Scientist: The target is a cytochrome b5 heme-binding domain-containing protein from Protostomia, perhaps one domain of a longer chain.
Target sequence: MASPRKVSFQELSKHASKDDLWLAIDGNVYDMTQYLSGHPGGLAMLKQAGKDATSNFKLVSAHCTVTKYIEDVLDRRFVGELNKEH
The starting binder is an antibody Fv, numbered sequentially along each chain.
Starting design: VH: QVQLQQSGPGLVKPSQTLSLTCGISGDSITSSFITWNWLRQSPSRGLEWLGRTFYNSKWKNDYAVSMKSRITINPDTSRNQFSLQLNSVTPEDTAVYYCARSRLLDFLSPSLPFDVWGRGTLVTVSS VL: QSVLTQPPSASGTPGQRVTISCSGSSSNIGADFVNWYQQVPGKPPKLLIYYDDQRPSGVSDRFSGSKSGTSASLAISGLQSEDEADYYCEAFDTSLLEAVFGGGTKLTVL
How does it sit?

Colleague: Every structure and every effect on binding here is computed by a prediction model; none is measured in a laboratory. In the model, CDR-H3 fills the centre: heavy-chain F107 lies against target A44, M45, F57 and V60, and L108 against Y35, M45, F57, I70 and L74. In CDR-H2, N56 and K60 hydrogen-bond to the backbone of the target loop around S37 to H39, while T35 and F54 rest on P40. The light chain covers H63 to Y69, mostly through CDR-L1.

Scientist: Round 1 makes four changes: heavy-chain T35->K, L104->P and L105->N, plus light-chain G30->A. What happens?

Colleague: It comes out far behind in the prediction, so the starting design remains the parent sequence. T35 rests on target P40, L104 on H39, and L105 and light-chain G30 lie near V60 and K68. With the changes, the model settles on no trustworthy placement, so there are no new contacts to read. One plausible strain is lysine's charge arriving beside nonpolar P40, but the four changes can't be separated.

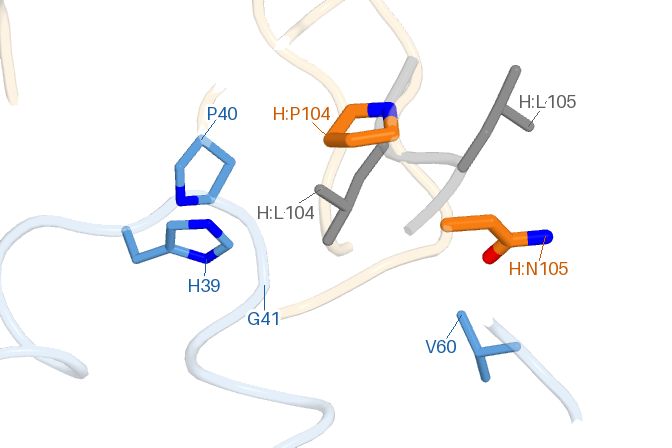
Heavy-chain L105->N and L104->P laid onto the earlier pose, old side chains gray, new ones orange, and target H39, P40, G41 and V60 blue. Only one of the repeated predictions is pictured each time, with dashes for its possible hydrogen bonds; the discussion ignores those that don't recur across predictions.

Scientist: Round 2 changes the light chain only: A31->Q in CDR-L1 and Y51->A in CDR-L2.

Colleague: By the score this pair is inferior, and the parent sequence stays. A31 pairs backbone to backbone with target K68 and Y69, and its backbone also bonds to T67; Y51's backbone bonds to H63. Afterwards Q31 has no lasting contact and A51 only grazes L43. The whole pose shifts, so the loss can't be pinned on either residue. Glutamine's extra bulk may disturb the close backbone pairing.

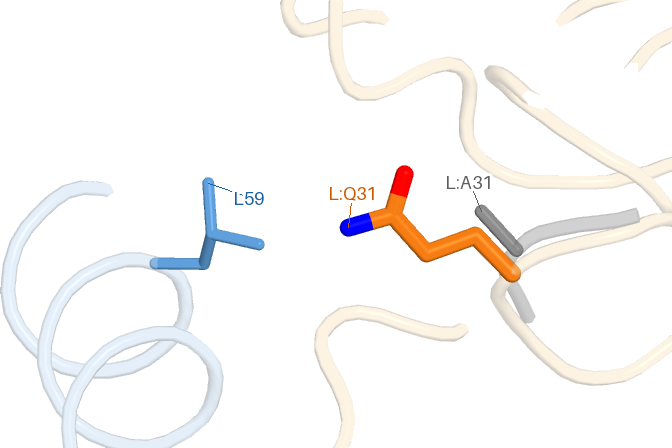
Light-chain A31->Q, with the old binder laid onto the new pose and target L59 drawn.

Scientist: Round 3 is a single change in CDR-H3, heavy-chain F107->M.

Colleague: This is a better predicted binder, and it becomes the parent sequence. F107 touches target A44, M45, F57 and V60; M107 keeps M45 and V60. Fewer contacts alone wouldn't predict a gain. A slimmer, more flexible side chain that is still nonpolar may simply fit this greasy patch more easily. As the only change, it earns the credit.

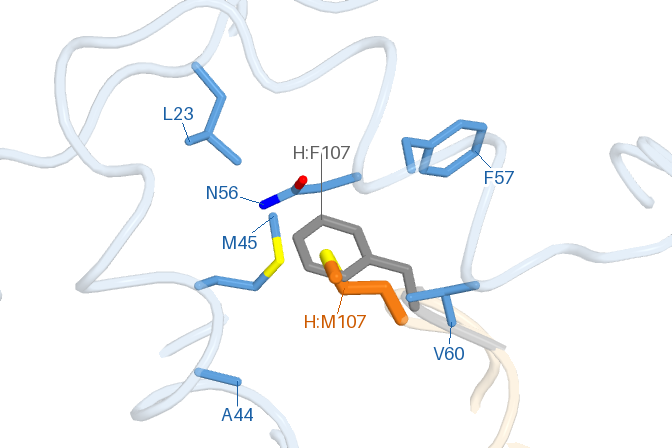
Heavy-chain F107->M with target L23, A44, M45, N56, F57 and V60.

Scientist: Round 4 has four heavy-chain changes: F33->V in CDR-H1, and F54->Y, Y55->Q and S57->V in CDR-H2.

Colleague: The set is expected to enhance affinity and is carried forward as the parent sequence. F33 leaves target A44, and V33 sits lightly near L59. Y54 keeps P40 but not H39, and Q55 touches L43 more weakly than Y55 did. Elsewhere, S32 now meets L43, L104 moves from H39 to G41, and L105 pairs backbone to backbone with V60. Perhaps smaller side chains let the loops settle closer, but the gain belongs to the group.

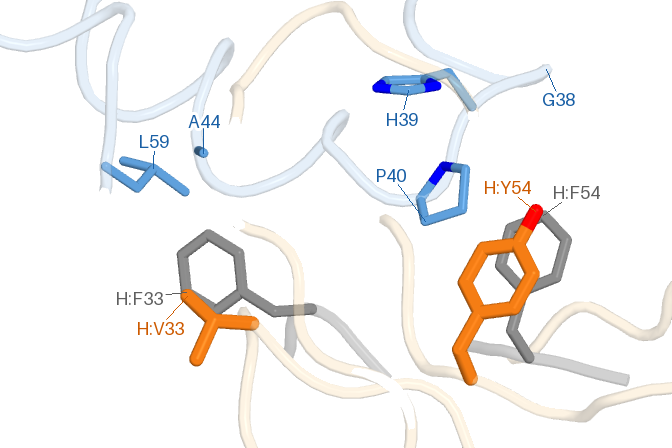
Heavy-chain F54->Y and F33->V with target G38, H39, P40, A44 and L59.

Scientist: Round 5 pairs heavy-chain S109->R in CDR-H3 with light-chain D32->L in CDR-L1.

Colleague: Affinity is expected to drop greatly, so the parent sequence is unchanged. S109 only brushes target H39 and I70, while D32 hydrogen-bonds to T67. The new version has no reliable pose. Arginine brings bulk and charge where a small serine sat, which may be the strain, though the pair leaves this untested.

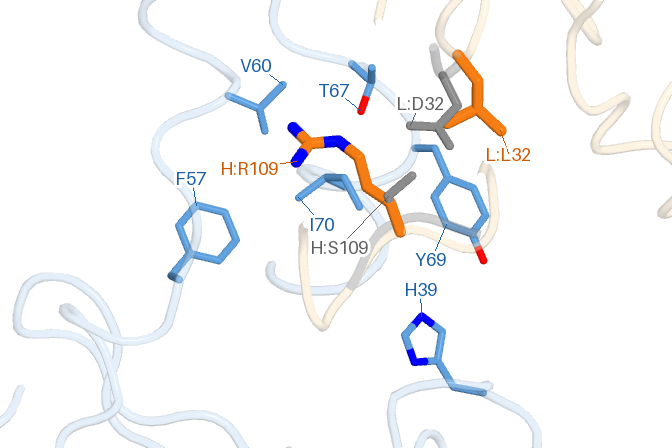
Heavy-chain S109->R and light-chain D32->L with target H39, F57, V60, T67, Y69 and I70.

Scientist: Round 6 tests heavy-chain T35->I alone, in CDR-H1.

Colleague: It scores about level with the parent sequence, which is kept. Both threonine and isoleucine rest on target P40, and the backbone pairing of L105 with V60 disappears. The similar result suggests that this spot accepts a greasier side chain of modest size.

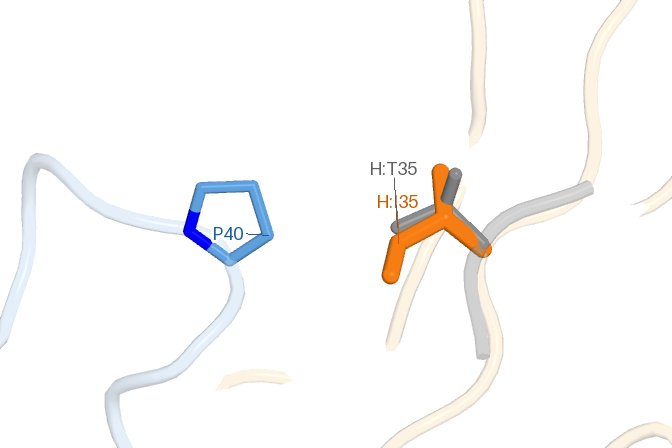
Heavy-chain T35->I with target P40.

Scientist: Round 7 combines heavy-chain S32->G, Y54->F and L105->S with light-chain Y50->H, a framework position.

Colleague: The combination is a poorer predicted binder, and the parent sequence holds. G32 and S105 only skim target L43 and V60, where S32 and L105 made firmer contact, and L105's backbone pairing with L59 and V60 is gone. H50 loses its light touch on V60. F54 still covers P40 and adds H39. Trimming nonpolar surface at position 105 may contribute, but four changes share the result.

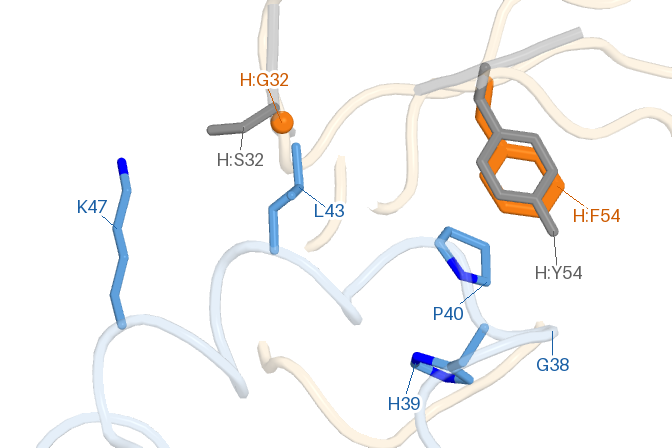
Heavy-chain Y54->F and S32->G with target G38, H39, P40, L43 and K47.

Scientist: Round 8 has heavy-chain N56->A in CDR-H2 and light-chain F33->D in CDR-L1.

Colleague: It falls far behind in the prediction, leaving the parent sequence in place. N56 hydrogen-bonds to the backbone of target L36 and H39, and light-chain F33 lies on H63, T65 and T67. No dependable pose remains. Alanine can't make N56's side-chain bonds, and aspartate replaces an aromatic ring with a charge; either could be costly.

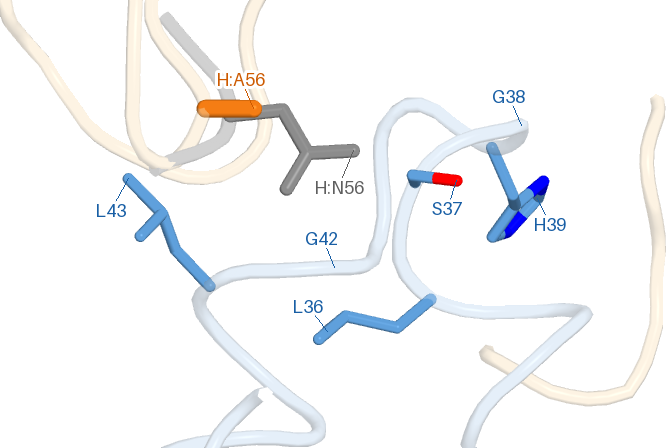
Heavy-chain N56->A laid onto the earlier pose, with target L36, S37, G38, H39, G42 and L43.

Scientist: Round 9 changes heavy-chain K60->Q in CDR-H2 and L108->Y in CDR-H3.

Colleague: The score puts it behind, and the parent sequence stays. K60's hydrogen bond to the backbone of target S37 becomes a graze from Q60. Y108 keeps its backbone bond to Y35 and its contact with F57 and I70, gains M45 and loses L74. L105 also lets go of V60, though N56 and S109 gain bonds to L43 and H39. Tyrosine's larger, more polar side chain may suit this nonpolar pocket less well, but the K60 change is mixed in.

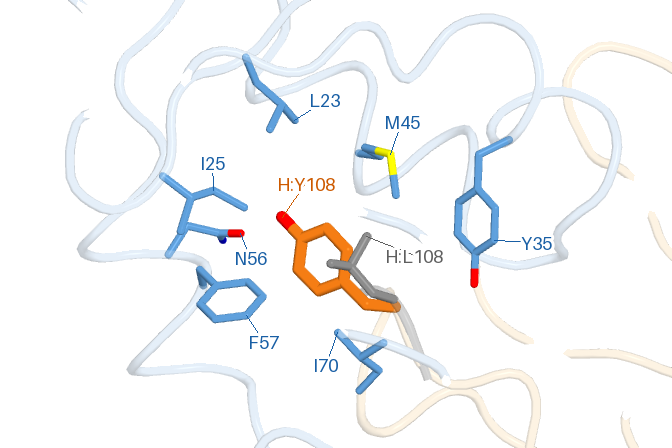
Heavy-chain L108->Y with target L23, I25, Y35, M45, N56, F57 and I70.

Scientist: Round 10 puts phenylalanine at three heavy-chain positions, Y54->F, L104->F and M107->F, and adds light-chain F33->L.

Colleague: Predicted binding is far poorer, so nothing is carried forward. F107 reaches target L23 and N56 but loses A44 and the backbone bonds to H39 and F57. F104 trades L59 for H39, light-chain L33 keeps only T67, and K60 loses its bond to S37. Crowding from the added rings is a reasonable guess, without singling out any one.

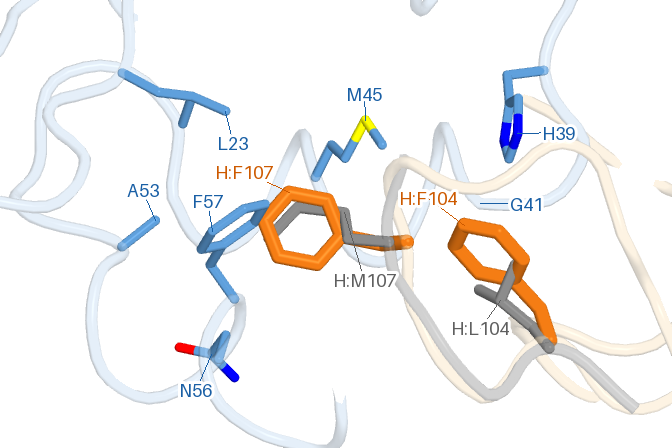
Heavy-chain M107->F and L104->F with target L23, H39, G41, M45, A53, N56 and F57.

Scientist: Round 11 takes heavy-chain L112->S in CDR-H3 and light-chain D32->M in CDR-L1.

Colleague: This pair comes out ahead in the prediction and is the new parent sequence. S112 gives up L112's contact with target P40. M32 gives up the hydrogen bond to T67 and rests on Y69 instead. Y54 adds H39, L104 moves from G41 to P40, and L108 reaches target M32. An uncharged, greasy side chain probably suits the ring of Y69, but the two changes aren't separated.

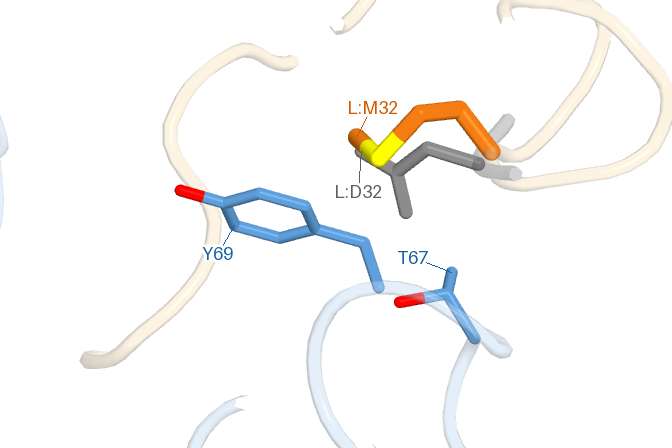
Light-chain D32->M with target T67 and Y69.

Scientist: Round 12 makes four heavy-chain changes: T35->S, Y54->F, L104->M and P110->L.

Colleague: Affinity is expected to fall sharply, and the parent sequence stands. Yet S35, F54 and M104 all still touch target P40, and L110 still touches Y69. The listed losses are K60's bond to S37 and M107's contact with Q48. These contacts don't account for so large a drop.

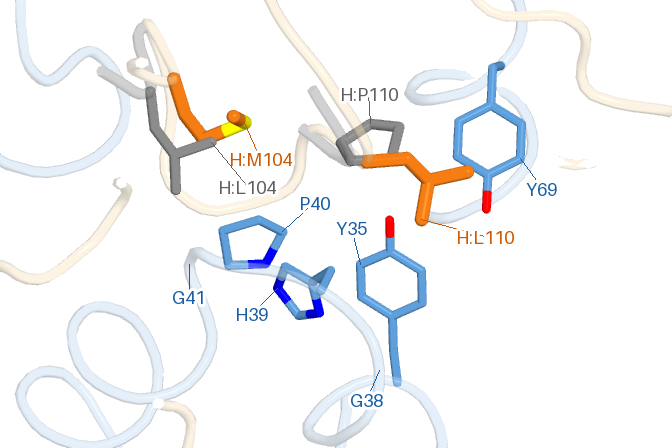
Heavy-chain P110->L and L104->M with target Y35, G38, H39, P40, G41 and Y69.

Scientist: Round 13 returns to heavy-chain N56, now N56->Y on its own.

Colleague: By the score it is far inferior, and the parent sequence keeps its asparagine. N56 hydrogen-bonds to the backbone of target L36 and H39; with tyrosine, the model finds no convincing pose. The much larger ring probably can't take asparagine's place there. Nothing else changes, so the drop belongs to this residue.

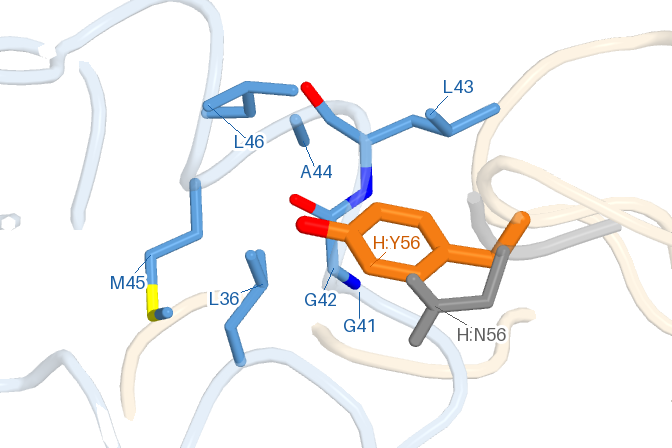
Heavy-chain N56->Y laid onto the earlier pose, with target L36, G41, G42, L43, A44, M45 and L46.

Scientist: Round 14 stays in CDR-L1, with light-chain G30->S and M32->L.

Colleague: It is the better predicted binder, and both changes enter the parent sequence. G30 merely grazes target K68, whereas S30 hydrogen-bonds to it. L32 keeps Y69 and adds T67. The polar hydroxyl beside K68 and the compact greasy side chain beside Y69 both look suitable, but they share the credit.

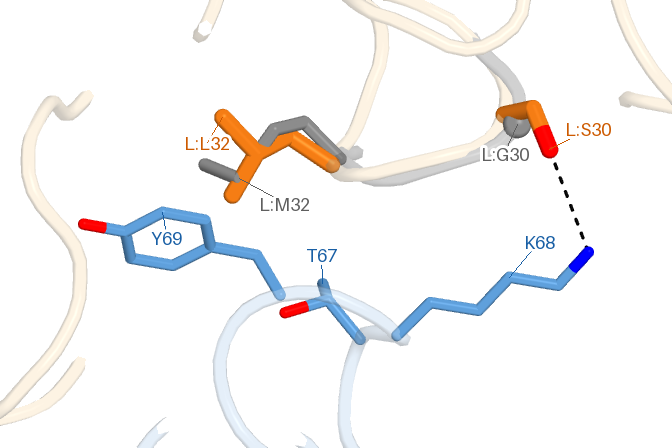
Light-chain M32->L and G30->S with target T67, K68 and Y69.

Scientist: Round 15 changes heavy-chain V33->H and L105->T, and light-chain L32->R and T94->I.

Colleague: The result is far behind in the prediction, and the parent sequence remains. V33 rests on target L59, L105 on V60, and light-chain L32 and T94 on Y69. None of this can be traced afterwards, because the pose is unreliable. Arginine's charge in place of greasy L32 is one suspect among four.

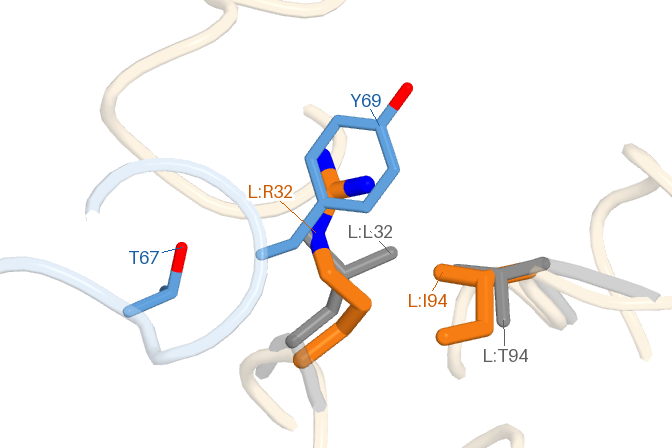
Light-chain L32->R and T94->I laid onto the earlier pose, with target T67 and Y69.

Scientist: Round 16 has light-chain L32->R again, this time with Y50->L.

Colleague: Again the predicted affinity is much reduced, and the parent sequence is retained. L32 touches target T67 and Y69, and Y50 touches V60; the new model offers no trusted pose. Arginine's charge is a suspect here too, but Y50 also loses its aromatic ring, so the cause stays open.

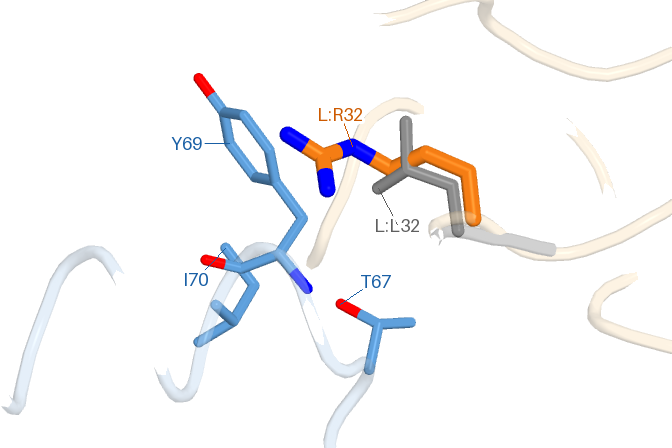
Light-chain L32->R laid onto the earlier pose, with target T67, Y69 and I70.

Scientist: Round 17 places isoleucine at two heavy-chain positions, Q55->I and S109->I.

Colleague: It is a far poorer predicted binder, so the parent sequence doesn't change. I55 still meets target L43, and I109 makes firmer contact with I70 than S109 did. Light-chain A31 loses its backbone pairing with K68, although Y51 gains T65. The contacts explain little of the drop; extra bulk at position 109 may be part of it.

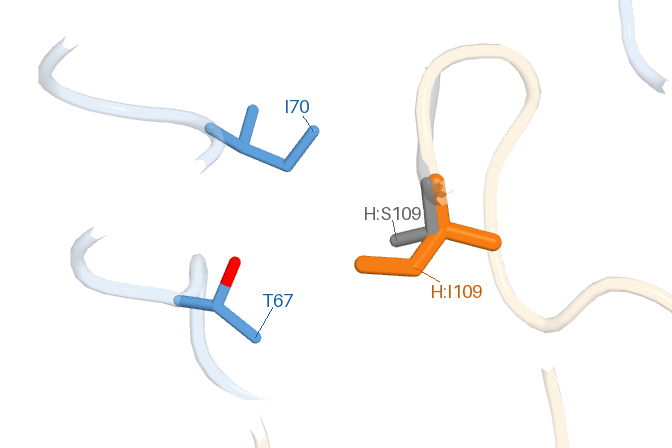
Heavy-chain S109->I with target T67 and I70.

Scientist: Which design is best overall, and what does this target want from a binder?

Colleague: The best is the parent sequence from round 14, predicted to be far better than the start. It carries heavy-chain F33->V, F54->Y, Y55->Q, S57->V, F107->M and L112->S, and light-chain G30->S and D32->L.
Final design: VH: QVQLQQSGPGLVKPSQTLSLTCGISGDSITSSVITWNWLRQSPSRGLEWLGRTYQNVKWKNDYAVSMKSRITINPDTSRNQFSLQLNSVTPEDTAVYYCARSRLLDMLSPSSPFDVWGRGTLVTVSS VL: QSVLTQPPSASGTPGQRVTISCSGSSSNISALFVNWYQQVPGKPPKLLIYYDDQRPSGVSDRFSGSKSGTSASLAISGLQSEDEADYYCEAFDTSLLEAVFGGGTKLTVL

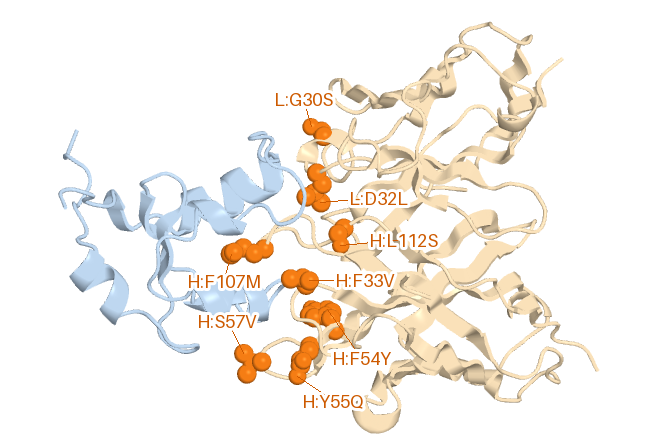
The whole final complex, target pale blue and binder pale orange, with side chains that differ from the start as orange spheres.

Colleague: The predictions favor a greasy, flexible centre in CDR-H3. Methionine at heavy-chain 107 beats phenylalanine when tested alone, and leucine at 108 fills the pocket formed by target M32, Y35, M45, F57, I70 and L74. Leucine at 105 is worth keeping against V60, and a small serine at 109, since arginine and isoleucine there both appear in rounds that fall far behind.

The clearest polar need is asparagine at heavy-chain 56, bonded to the backbone of L36 and H39: tyrosine alone is enough to undo the prediction. Lysine at 60 supports the same loop through S37, though its swap is tested only alongside another. Position 35 needs only a modest side chain against P40, and isoleucine does as well as threonine.

On the light chain, keep alanine at 31 for its backbone pairing, phenylalanine at 33 over H63 and T67, serine at 30 near K68, and an uncharged greasy residue at 32 against Y69. Arginine at 32 is best avoided: both rounds containing it fall far behind, though never with arginine as the only change.